# Designing a Minibinder for a Halomonas Aldehyde-Activating Protein

How can a small protein grip a surface that mixes exposed backbone, nonpolar side chains and acidic groups? Backbone needs well-aimed hydrogen bonds, nonpolar groups need cover, and charges need water or a partner. That was the problem posed by this site on the aldehyde-activating protein from Halomonas.

The target sequence, possibly a single domain of the protein, was: MSNGPYMRGECQCGAVALLVTGSALAGDEKSGLIWWRQQDLQLAQGELLERDLGDRTIASCAECGQQVWMIFPGRDDIETPLALWPFD

The starting binder, 64 residues long, was: DDDIEVRVKVLKNGNHLFYFRDKKTGRFWHQIKPPQSEEEIERIIEEKLEEIRRYGFEGFPLLQ

All the structures here were models of the target with its binder, and every outcome was predicted from them rather than measured.

At the outset, the binder's third strand lay along target residues S23 to D28, while its first two strands reached target P5 to M7, E29, and P86 to D88. Each step edited the best design so far, which I'll call the baseline.

## The third strand

We began with F28->K, and predicted affinity was lower. Binder F28 had rested against target G27 and D28 and the nonpolar cluster of I34, L82 and F87. The lysine variant could not be placed reliably, so its contacts were unknown, but a charged side chain was probably a poor match for that cluster. Phenylalanine stayed.

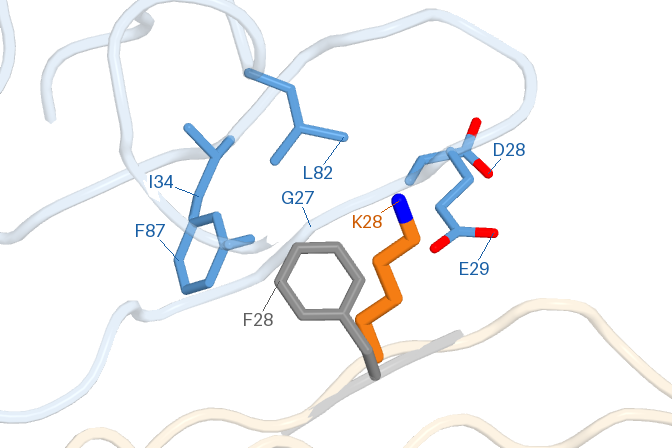
F28->K overlaid on the earlier pose near target I34, L82 and F87, with the old side chain gray, the new one orange and target residues blue. The close-ups each come from a single predicted structure, whose polar contacts are dashed; only those that persist from model to model count as bonds in the text.

Next came H30->V, which was predicted to bind far better and became the baseline. The histidine had touched target S23, A24, W36 and F87, with its backbone hydrogen-bonded to S23. Valine stayed against both aromatic rings and paired its backbone with that of target A24 instead.

Its neighbors joined in: binder F28 gained a backbone hydrogen bond with target G27, while binder W29 met target S23 and bonded to the A24 backbone. Binder R7, L11 and Y19 gave up contacts with target P86 or F87. My reading is that a compact, nonpolar residue with a taste for strands let the two backbones line up.

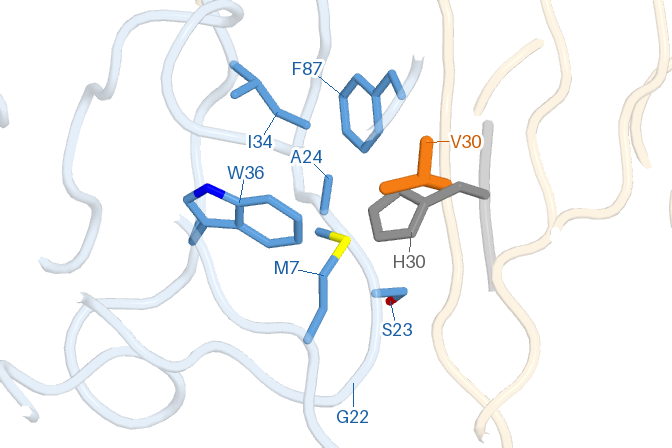
H30->V beside target S23, A24, W36 and F87.

With Q31->E, predicted binding was essentially unchanged, and the baseline stood. Glutamine and glutamate both lay against target S23, so the added charge seemed to matter little.

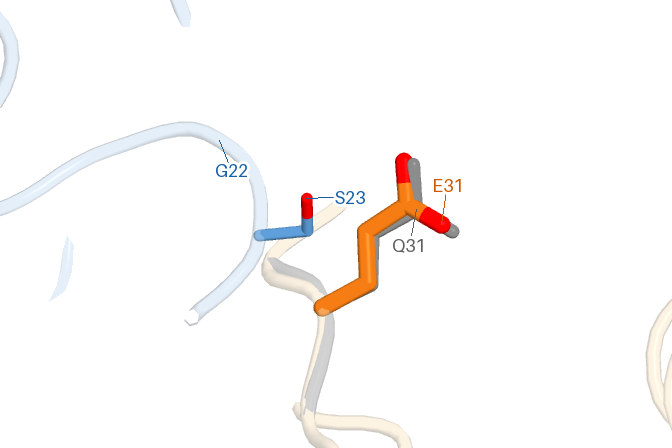
Q31->E beside target G22 and S23.

The K33->L step came out about level in the prediction and was set aside. Lysine had only grazed target P5, and leucine did no more.

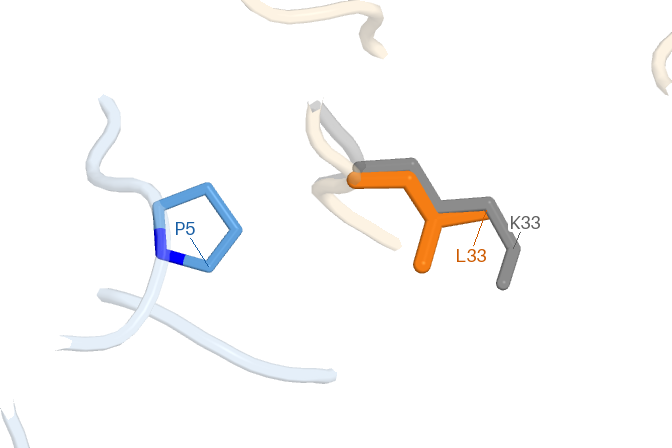
K33->L near target P5.

## Around target P5, Y6 and M7

After N15->F, predicted affinity was far lower, and the edit was dropped. On the binder's second strand, N15 had leaned on target P5 and hydrogen-bonded to the backbone of Y6. Phenylalanine touched both residues, but its ring could not make that bond, and the extra packing apparently did not compensate. Elsewhere, binder V30 gained packing against target A24, and binder F60 left target A26.

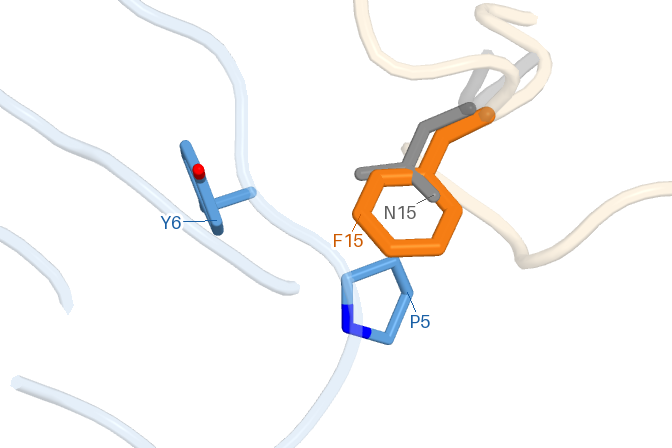
N15->F beside target P5 and Y6.

The edit I32->L was predicted to weaken binding, so the baseline held. In the binder's third strand, I32 touched target P5, Y6, M7, T21 and W36 and paired its backbone with G22. Leucine kept that pairing and reached target V20, but lost P5, Y6 and W36. The two side chains being isomers, shape was the likely cause: isoleucine's branch next to the backbone seemed to fit this patch better.

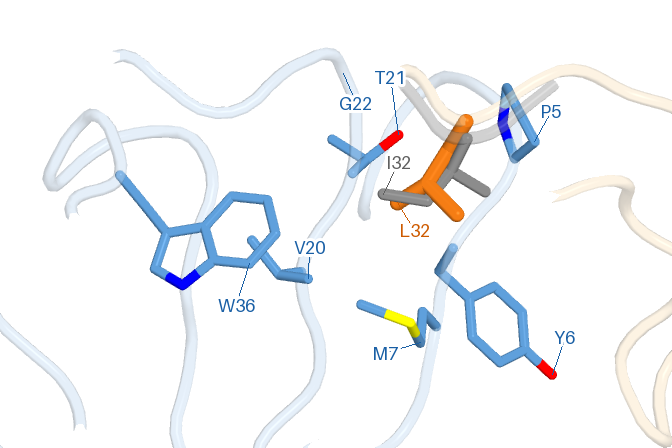
I32->L among target P5, Y6, M7, V20, T21 and W36.

## The nonpolar cluster and the interface margins

F28->Y came out far behind in the prediction and went no further. The backbone bond to target G27 survived, but the ring lost target I34 and F87 and touched E29 instead. Binder L62 also lost contact with target W35. A single hydroxyl made the difference, perhaps because its bulk and its need for a polar partner drew the ring partly out of the cluster.

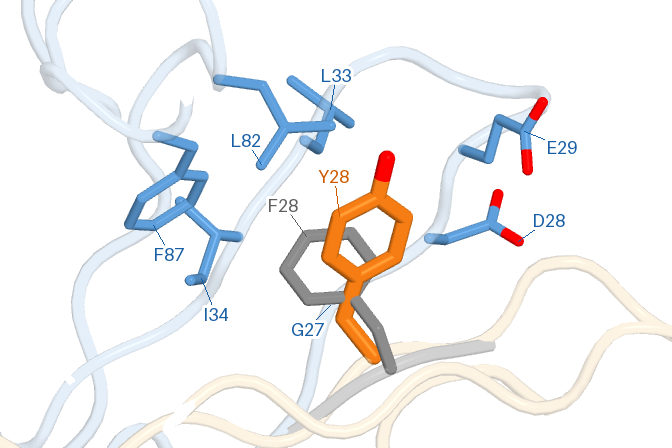
F28->Y with target G27, E29, I34, L82 and F87.

For E39->K, predicted affinity stayed about the same, and the edit was not kept. This position on the binder's first helix made no lasting contact with the target, whichever charge it carried.

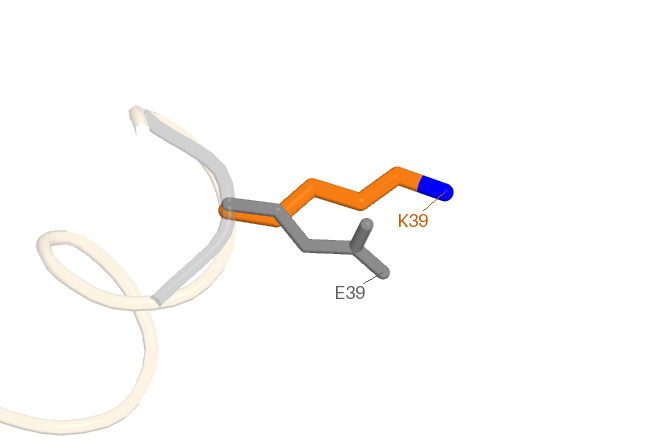
E39->K, with no target residue close enough to be drawn.

With N15->I, the design was predicted to bind far worse, and asparagine remained. Isoleucine still touched target P5 but lacked the hydrogen bond to the Y6 backbone. Binder N13 lost its own bond to that backbone, and binder L11 and I32 came away from target M7 and Y6, respectively. New contacts with target V20 and W35 did not make up for it. Two differently shaped nonpolar residues had now fallen well short here, suggesting that asparagine's hydrogen bond mattered.

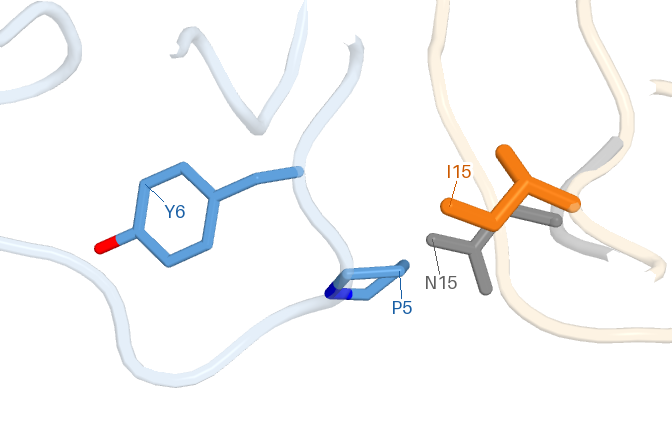
N15->I beside target P5 and Y6.

P61->I improved predicted binding and joined V30 in a new baseline. The proline, in the binder's second helix, had made no persistent target contact. Isoleucine merely brushed target L25 and A26, while binder F60 and L62 lost their contacts with target A26 and W35. The contacts did not explain the gain. Removing a proline may have steadied the helix, though that remained a guess.

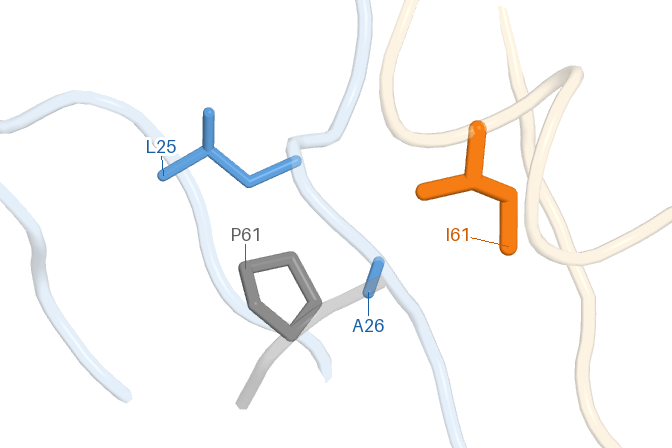
P61->I near target L25 and A26, with the old binder overlaid on the new pose.

## The first and third strands

R7->G left predicted binding about where it was, and the baseline kept its arginine. On the binder's first strand, R7 by now only skimmed target F87 and D88. Glycine had no regular contact with the target, but there had apparently been little to lose.

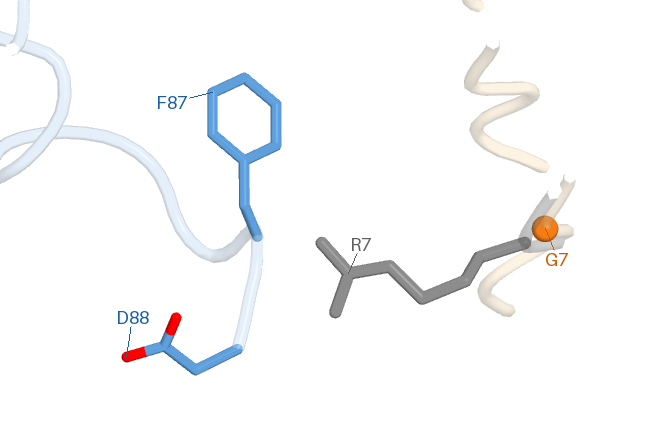
R7->G near target F87 and D88.

Then came I32->Q, for which predicted binding was sharply reduced. Isoleucine had covered target P5, Y6, M7 and W36 while pairing its backbone with G22. The glutamine variant gave no trustworthy model of the complex, so I can only infer that a flexible, polar side chain suited this largely nonpolar patch poorly. Like leucine, it also lacked isoleucine's branch beside the backbone. The edit was discarded.

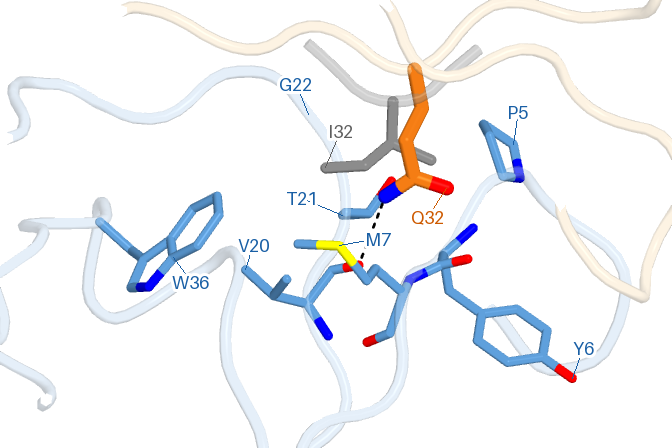
I32->Q among target P5, Y6, M7, G22 and W36.

The V30->N step gave a far lower predicted affinity, and valine stayed. Asparagine still touched target W36 and F87 and hydrogen-bonded to the A24 backbone, but its own backbone went back to target S23, as histidine's had. Binder W29 lost its bond to target A24, binder Q31 left target S23, and binder I32 no longer paired with target G22.

Meanwhile, the old contacts of binder R7, L11 and Y19 returned, so the interface resembled the starting one. Since asparagine is close to valine in size, compactness alone was evidently not enough. Valine's nonpolar, branched shape probably helped hold the strands together.

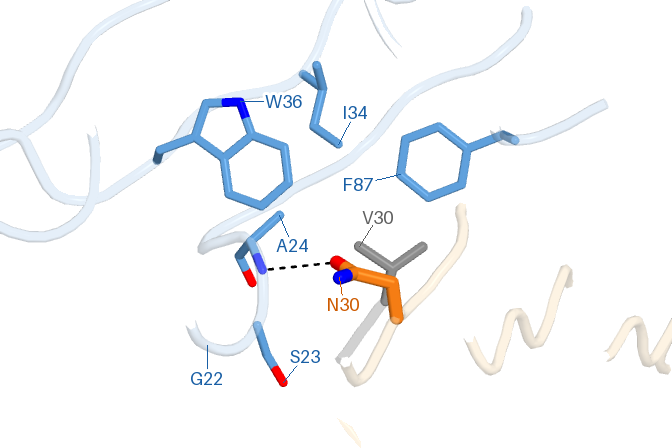
V30->N beside target G22, S23, A24, W36 and F87.

## Around target D28 to K30 and P86 to D88

With K9->A, the prediction hardly moved, and the edit was not carried forward. Binder K9, on the first strand, had lain against target P86 and D88 and hydrogen-bonded to both backbones. Alanine kept none of this. Those bonds may have been worth little because they competed with water and tied down a flexible side chain.

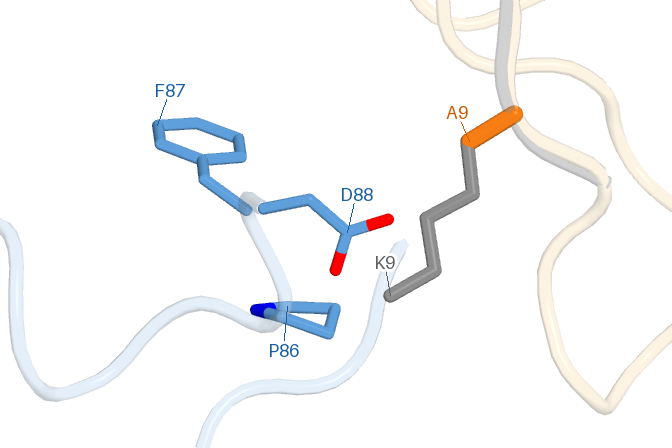
K9->A beside target P86 and D88.

T25->S was predicted to bind about as well as the baseline, which remained in place. In this binder loop, threonine and serine each made only glancing contact with target K30, and the methyl group seemed dispensable.

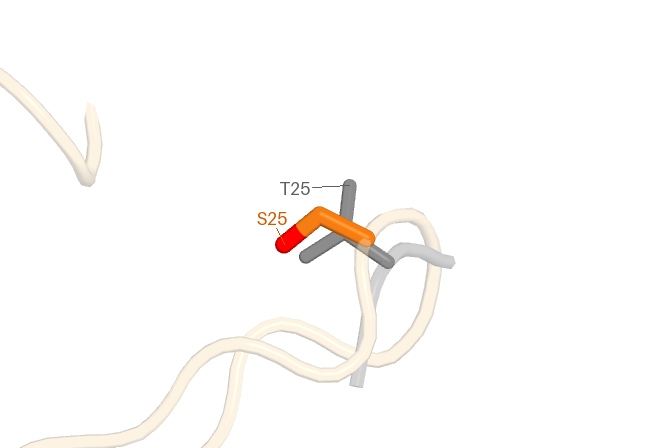
T25->S, with no target residue near enough to be drawn.

F28->A was predicted to weaken binding greatly and was rejected. Phenylalanine had spanned target G27, D28, E29, I34, L82 and F87, with its backbone bonded to G27. The alanine variant's position on the target was too uncertain to read contacts from. A methyl group presumably left the cluster uncovered, so being nonpolar did not suffice without the ring's reach.

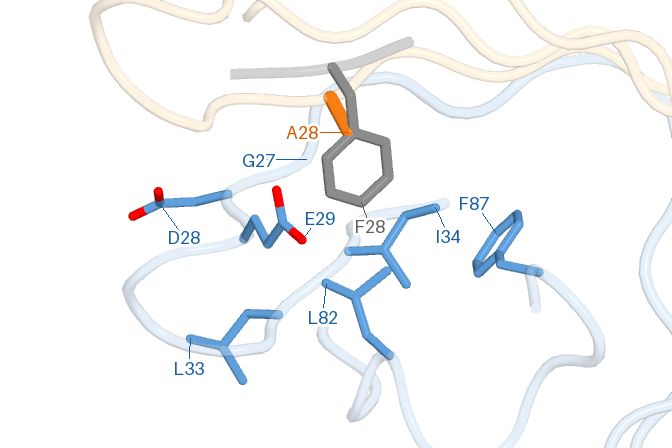
F28->A with target G27, D28, E29, I34, L82 and F87.

## The interface as a whole

The best design carried H30->V + P61->I. It was predicted to bind far better than the starting binder, and its interface was modeled with confidence.

Its sequence was: DDDIEVRVKVLKNGNHLFYFRDKKTGRFWVQIKPPQSEEEIERIIEEKLEEIRRYGFEGFILLQ

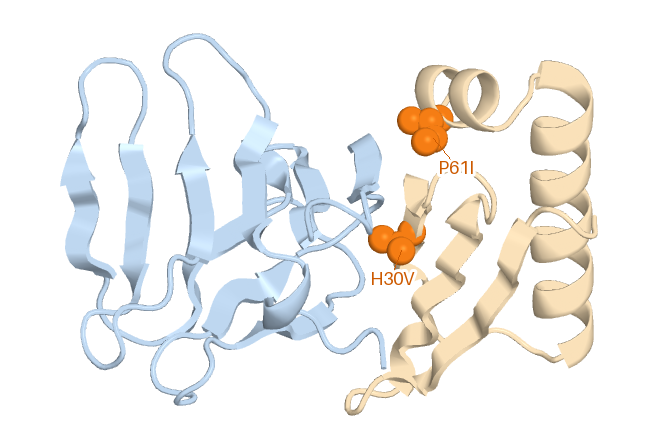
The final complex, with the target pale blue, the binder pale orange and the side chains from H30->V + P61->I as orange spheres.

So what did this target want from a binder? The predictions favored a strand paired with its exposed backbone, with binder G26, F28, V30 and I32 bonded to target E29, G27, A24 and G22, respectively. Along that strand, they favored phenylalanine at binder position 28 against target I34, L82 and F87, valine at 30 against target W36 and F87, and isoleucine at 32 against target P5, Y6, M7 and W36. They also preferred asparagine at binder position 15, bonded to the target Y6 backbone, and isoleucine over proline at 61, for less clear reasons.

Binder positions 7, 9, 25, 31, 33 and 39 each tolerated the one edit tried. What the predictions advised against was a charge, a hydroxyl or a much smaller side chain at 28, polar residues at 30 or 32, a shifted branch at 32, and trading the hydrogen bond at 15 for nonpolar bulk.